Point mutations in a nanobody designed against a Tatumella CdiI protein

The target was the CdiI immunity protein domain-containing protein from Tatumella.

Target sequence: MKTFFPLIKNLMGAYLNQDYDYICETDSIEGAMDYYISDCPAGVLAELIDEFELFLSNYPDNPDKAFEEIFHPGIIITDIRAFFGVFTHKIIGAGKR

Starting nanobody (VHH) binder, numbered sequentially along the chain: EVQLVESGGGLVQPGRSLTLSCAASGFTIRDAGMGWYRQAPGKQRELVAAIEGVVLVYADSVKGRFTISRDNAKNSIYLQMNSLRPEDTALYYCAREPSPRLDVPEKYWGQGTQVTVSS

In silico complex, binder last:
């Protein structure tokens, strides 16, 4: 059962896939993160951060492989801890919805 | 002044390999989003591969065959193209992606380098 992370699944399936430039109206992954943050209520963003933490706690040894196997993302993330960190930092910096 | 200079294109037979290079000047690529795009005759320019921090993006048509990489010491990105096919024939462009964090408001394009795959 891989549905414990519904917000991550939606993030990767609907925003951060290989068509992110059309979907998020941007030419960069940084811009796509900003688009998602602007599109979501603060409550959803707080829950996303909780999902990042839960994911890492469930897969402490091989999070990169687990992420690929669970979500089959359209983009390649070589360090999921760093990716979550960047995303979390942007959410905190945006602070307002 | 920002410049992107592509090189390494040429005429190759199907199944062979090429490595494209893009040397950047006027900015540091370390933190920048960078990409390779291509445009075949009569088609729109399309993304081939991009690299931004820990994220790599590949078009489905090149996954498993092409690899983007970055060398911060040489301020360059590369595209290793293996198992080339005639449909890979295109003008290949290096690009610097926009970034509000880096105060980069617009995409910047290189001049392009031609890759032709033919018998």
């Amino acid at each position: 059962m891989k549905t414990f992370f519904p917000l991550i699944k939606n993030l990767m399936g609907a925003y951060l896939n290989q068509d992110y430039d059309y979907i998020c109206e941007t030419d960069s992954i940084e811009g796509a993160m900003d688009y998602y943050i602007s599109d979501c209520p603060a409550g959803v963003l707080a829950e996303l951060i909780d999902e990042f933490e839960l994911f890492l706690s469930n897969y402490p040894d091989n999070p990169d492989k687990a992420f690929e196997e669970i979500f089959h993302p359209g983009i390649i993330i070589t360090d999921i801890r760093a990716f979550f960190g960047v995303f979390t930092h942007k959410i905190i910096g945006a602070g307002k919805r | 002044e920002v410049q992107l200079v592509e090189s390494g294109g040429g005429l190759v037979q199907p199944g062979r390999s090429l490595t494209l290079s893009c040397a950047a000047s006027g900015f540091t690529i370390r933190d920048a989003g960078m990409g390779w795009y291509r445009q075949a005759p009569g088609k729109q320019r399309e993304l081939v591969a991009a690299i931004e921090g820990v994220v790599l993006v590949y078009a489905d048509s090149v996954k498993g065959r092409f690899t983007i990489s970055r060398d911060n010491a040489k301020n360059s990105i590369y595209l290793q193209m293996n198992s080339l096919r005639p449909e890979d024939t295109a003008l290949y462009y290096c690009a610097r992606e926009p970034s509000p964090r880096l105060d980069v408001p617009e995409k910047y394009w290189g001049q392009g380098t031609q890759v032709t795959v033919s018998s």

All structures and effects on binding were computed rather than measured, and reflect how a structure prediction model judged each interface.

The first mutation, Leu56Trp, replaced a binder CDR2 leucine that lay against target Ile76 and Thr78 and shared a backbone hydrogen bond with Ile76. The mutant was a far poorer predicted binder than the starting sequence, which remained the working design. It could not be placed reliably on the target, perhaps because the bulky indole kept the two backbones from pairing.

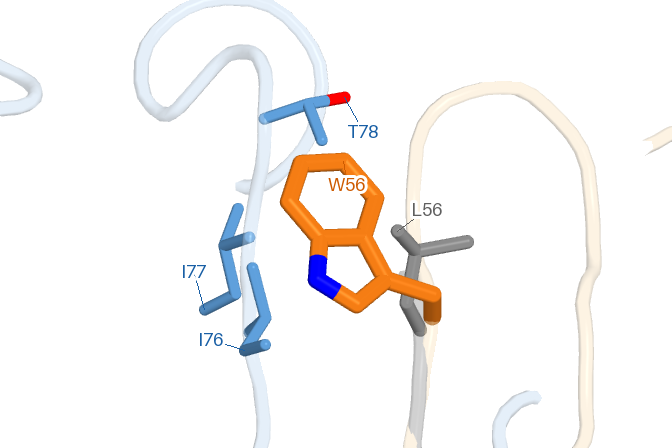
Leu56Trp overlaid on the earlier pose near target Ile76, Ile77 and Thr78, with the old side chain gray, the new one orange and target residues blue. The close-ups each come from a single predicted structure, whose polar contacts are dashed; some don't hold up in repeat predictions, and the text doesn't count them.

Val57Ile added a methylene to a CDR2 side chain that touched target Gln18, Tyr20 and Ile75. This mutant ranked worse and was set aside. Its binding position was uncertain, but since isoleucine is also hydrophobic and beta-branched, size was the likely difficulty.

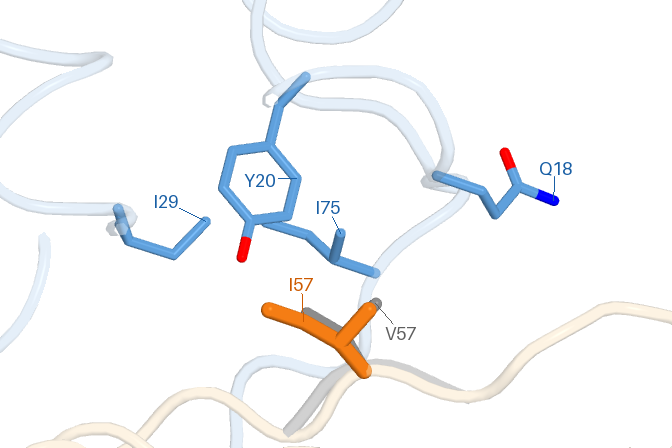
Val57Ile with target Gln18, Tyr20, Ile29 and Ile75.

Val57Asp put a carboxylate in place of the same valine. The mutation was predicted to be damaging, and valine stayed. No dependable complex emerged; a charged group would probably lose favorable contact with water beside target Tyr20 and Ile75.

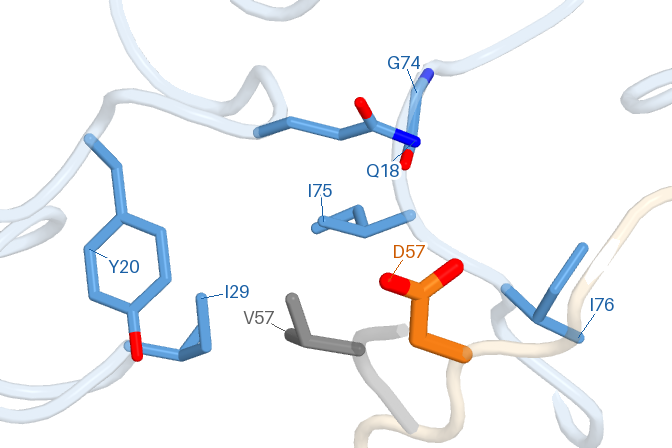
Val57Asp among target Gln18, Tyr20, Ile75 and their neighbors.

In CDR3, Pro100Arg replaced a proline that only grazed target Glu30. The mutant ranked better and became the working design. Arg100 formed a hydrogen bond to Glu30 through its backbone. Proline has no amide hydrogen to donate, so the gain may have owed more to removing proline than to adding a positive charge.

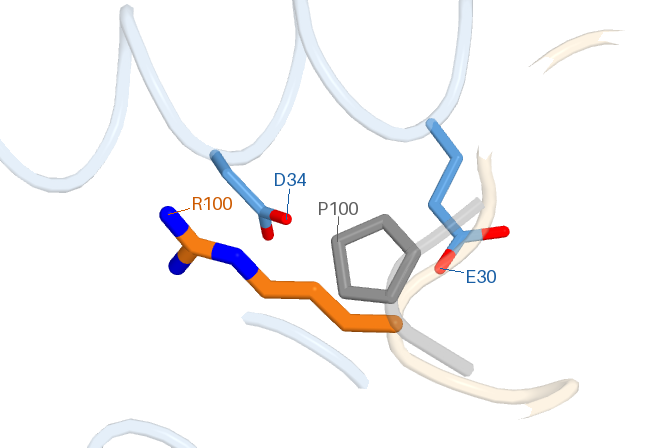
Pro100Arg with target Glu30 and Asp34.

Ile29Val shortened a residue in the binder's CDR1 that had no consistent contact with the target. It was predicted to be advantageous and was carried forward with Arg100. Val29 made no lasting contact either, so the contacts did not explain the gain.

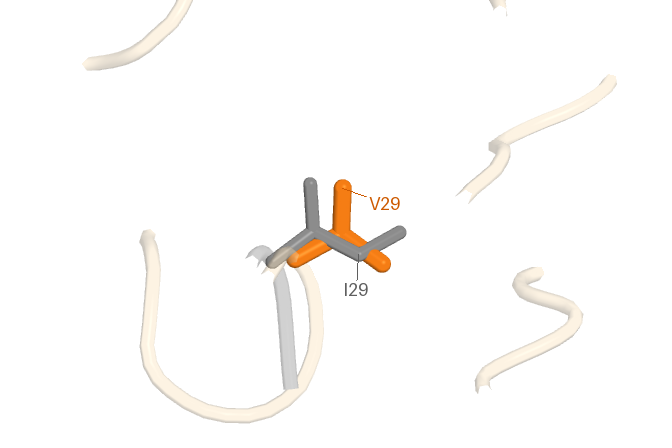
Ile29Val in the binder, with no target residue near enough to draw.

Val57Met exchanged the valine beside target Gln18, Tyr20 and Ile75 for a longer, flexible hydrophobic residue. The mutant ranked far worse than the working design and was dropped. The model found no convincing placement for it, suggesting that hydrophobicity alone was insufficient at this site.

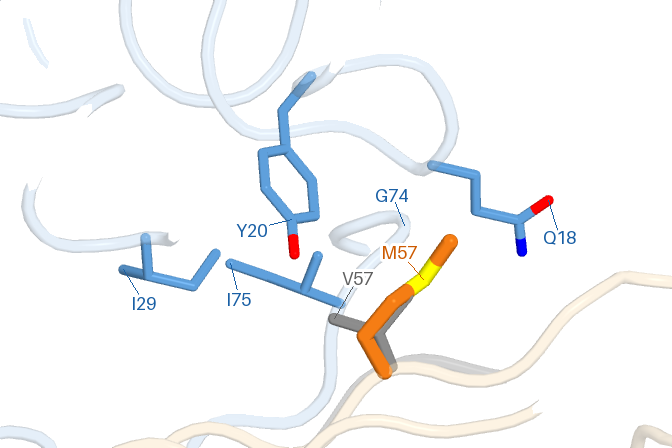
Val57Met with target Gln18, Tyr20, Ile29, Gly74 and Ile75.

Val57Phe presented an aromatic ring to the same target residues. The result was a far poorer predicted binder with no well-defined binding mode, and Val57 was retained. Taken together, the isoleucine, aspartate, methionine and phenylalanine mutants pointed to a site suited to a small nonpolar side chain.

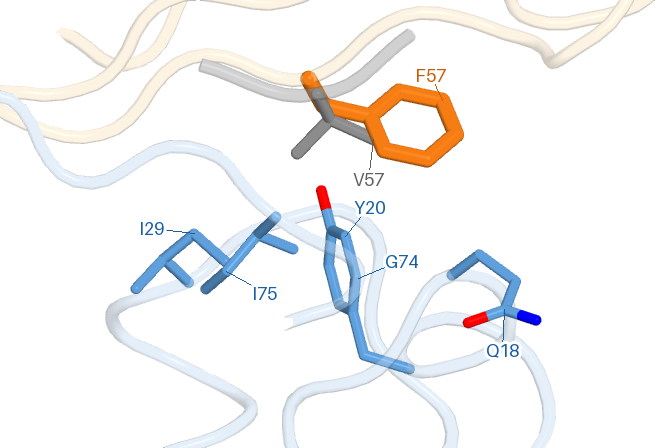
Val57Phe with target Gln18, Tyr20, Ile29, Gly74 and Ile75.

Glu97Tyr removed a CDR3 carboxylate that sat near the similarly charged target Asp27. This mutant was a better predicted binder, and Tyr97 joined the working design. The tyrosine rested against target Asp27 and Ser28, probably relieving charge repulsion while supplying a broad surface for contact.

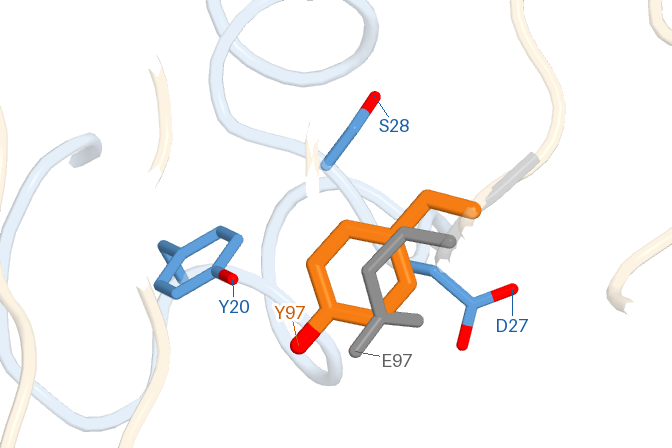
Glu97Tyr with target Tyr20, Asp27 and Ser28.

Pro98Tyr altered the adjacent CDR3 residue, a proline in contact with target Asp27. It ranked worse, so the proline was kept. Tyr98 touched target Ser28 and Glu30 and hydrogen-bonded to the latter, while binder Arg100 gained a salt bridge to Glu30. However, Glu30 lost its hydrogen bonds to binder Ser99 and to the backbones of Arg100 and Arg101. The rigid proline may have held the loop in shape for that network, which the new contacts apparently could not replace.

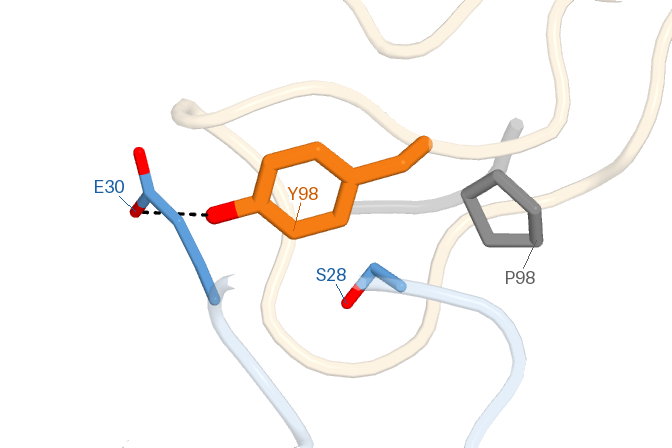
Pro98Tyr near target Ser28 and Glu30, with the previous binder overlaid on the new pose.

Glu52His changed a CDR2 glutamate that touched target Ser28 and Ile29 and hydrogen-bonded to the backbone of Ile29 and Glu30, while lying near the negative charge of Glu30. The mutation was predicted to be severely damaging and was not adopted. The complex could not be modelled with confidence, and the hydrogen bonds had plausibly been worth more than any relief from repulsion.

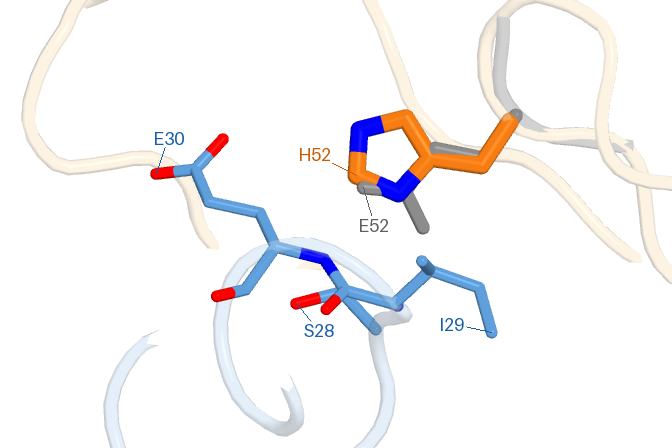
Glu52His overlaid on the earlier pose, with target Ser28, Ile29 and Glu30.

Glu52Ile substituted a hydrophobic side chain for that glutamate next to target Ile29. This mutant ranked far worse and was discarded. It had no reliable position on the target, consistent with a hydrocarbon side chain being unable to accept hydrogen bonds from the target backbone.

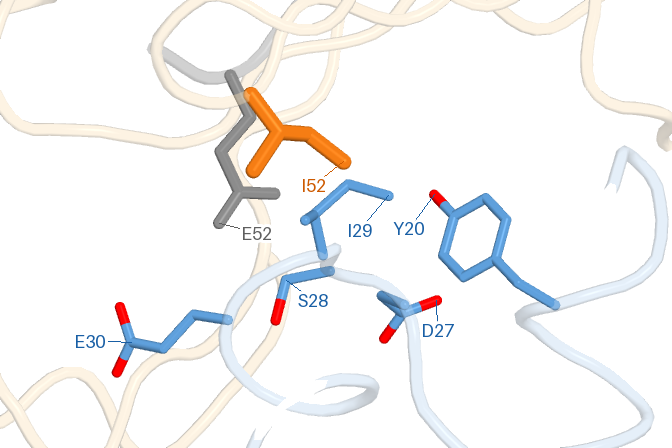
Glu52Ile overlaid on the earlier pose, with target Tyr20 and Asp27 through Glu30.

Glu52Arg reversed the charge of the same residue near target Glu30. A far poorer predicted binder resulted, again without a credible placement, and Glu52 stayed. All three replacements lacked the carboxylate, which likely served to accept hydrogen bonds from exposed backbone amides in the helix bearing target Ile29 and Glu30.

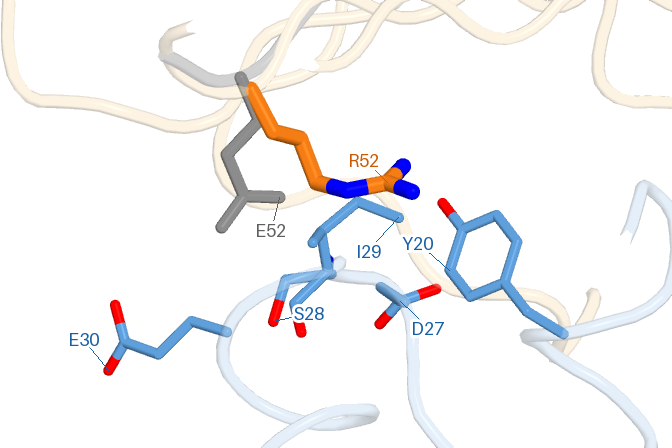
Glu52Arg overlaid on the earlier pose, with target Tyr20 and Asp27 through Glu30.

Lys107Asp reversed the charge of a CDR3 lysine that lay against target Asp27 and formed a salt bridge with it. The change was predicted to be highly damaging, and lysine was retained. Although the mutant's binding geometry was unresolved, trading an attraction for two neighboring negative charges was a likely cause.

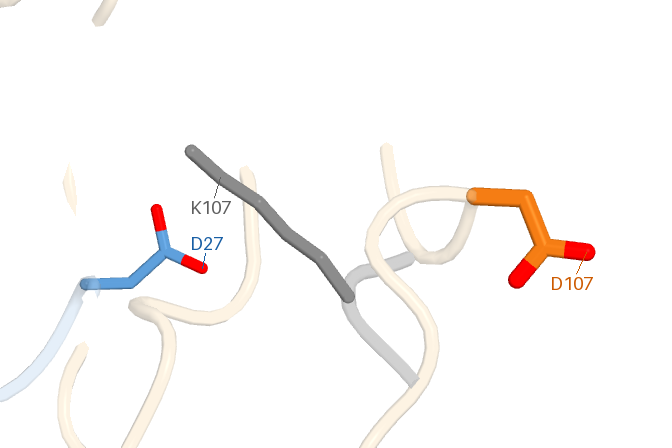
Lys107Asp overlaid on the earlier pose, with target Asp27.

Leu56Trp was then made in the working design carrying Val29, Tyr97 and Arg100, where the leucine still met target Ile76 and Thr78. It ranked far worse and was rejected. As before, no trustworthy complex was obtained, suggesting a local misfit that the gains elsewhere could not offset.

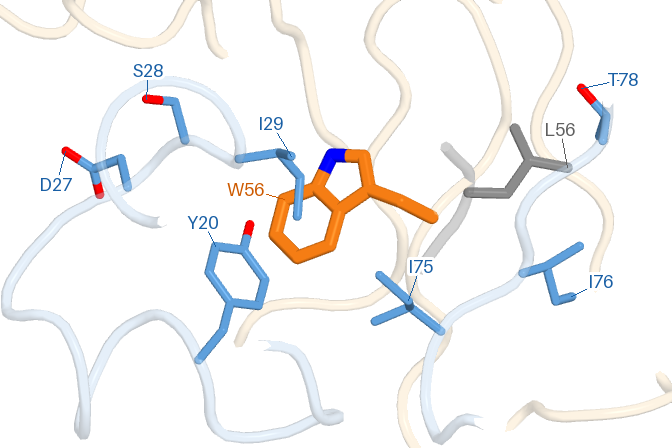
Leu56Trp overlaid on the working design's pose, with target residues including Ile75, Ile76 and Thr78.

Tyr97Ser replaced the ring that contacted target Asp27 and Ser28 with a small polar side chain. The mutant was a poorer predicted binder, so Tyr97 remained. Ser97 made no persistent contact, and the surrounding interface shifted. Binder Ser99 now touched target Asp27, and Arg100 gained a hydrogen bond to the backbone of target Gln18 and a salt bridge to Asp21. Meanwhile, binder Val57 and Pro98 lost contact with target Tyr20 and Asp27, respectively, and Ser99 lost its hydrogen bond to Glu30. Because serine is also neutral, the tyrosine appeared to offer more than charge removal, perhaps by bracing CDR3.

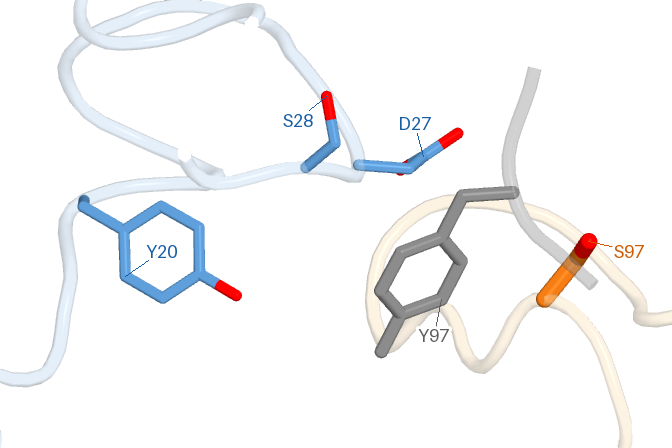
Tyr97Ser with target Tyr20, Asp27 and Ser28.

Val54Tyr enlarged a CDR2 residue that sat against target Asp79 and Phe83 and hydrogen-bonded through its backbone to Thr78. The mutant ranked far worse, leaving the working design unchanged. Its placement was uncertain; the ring may have crowded the target near Phe83 and disturbed the backbone pairing.

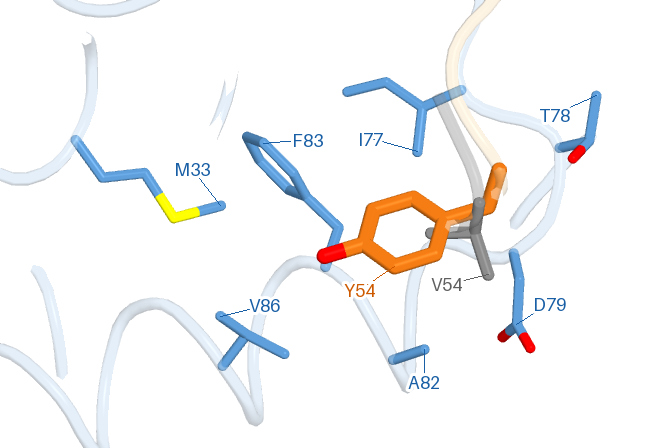
Val54Tyr overlaid on the earlier pose, with target residues including Thr78, Asp79, Ala82 and Phe83.

The best design overall combined the binder mutations Ile29Val, Glu97Tyr and Pro100Arg. It was a far better predicted binder than the starting nanobody, and its interface was modelled with confidence.

Final sequence: EVQLVESGGGLVQPGRSLTLSCAASGFTVRDAGMGWYRQAPGKQRELVAAIEGVVLVYADSVKGRFTISRDNAKNSIYLQMNSLRPEDTALYYCARYPSRRLDVPEKYWGQGTQVTVSS

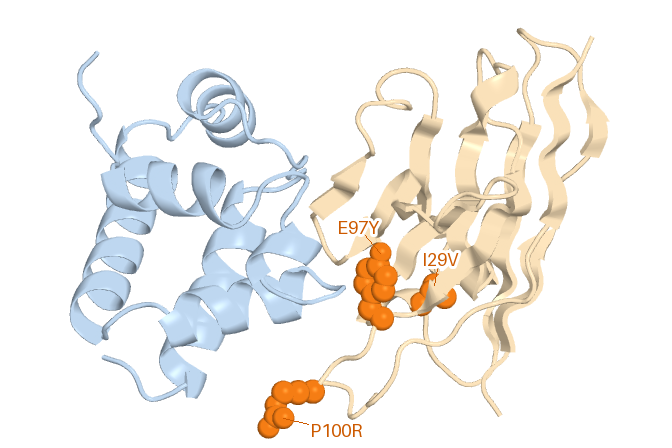
The final complex, with the target pale blue, the binder pale orange and the side chains that differ from the start shown as orange spheres.

Against this target, the predictions favored a CDR2 whose backbone paired with target Ile76 and Thr78 and whose aliphatic side chains were modest in size: Val54 against target Phe83, Leu56 against Ile76, and Val57 against Tyr20 and Ile75. They also favored glutamate at binder position 52, bonded to the backbone of target Ile29 and Glu30. Binder Val55, Tyr58 and Asp60 added contacts but were not varied, and valine was preferred at binder position 29 for reasons that remained unclear.

In CDR3, the predictions favored residues that complemented two acidic target side chains. Target Asp27 was met by an aromatic ring at position 97, proline at 98 and a positive charge at 107. Target Glu30 was held by Ser99, the backbones of Arg100 and Arg101, and a salt bridge from Arg101. The changes to avoid were added bulk at binder positions 54, 56 and 57, negative charge at 57, 97 and 107, and loss of the Glu52 carboxylate, the Tyr97 ring or Pro98.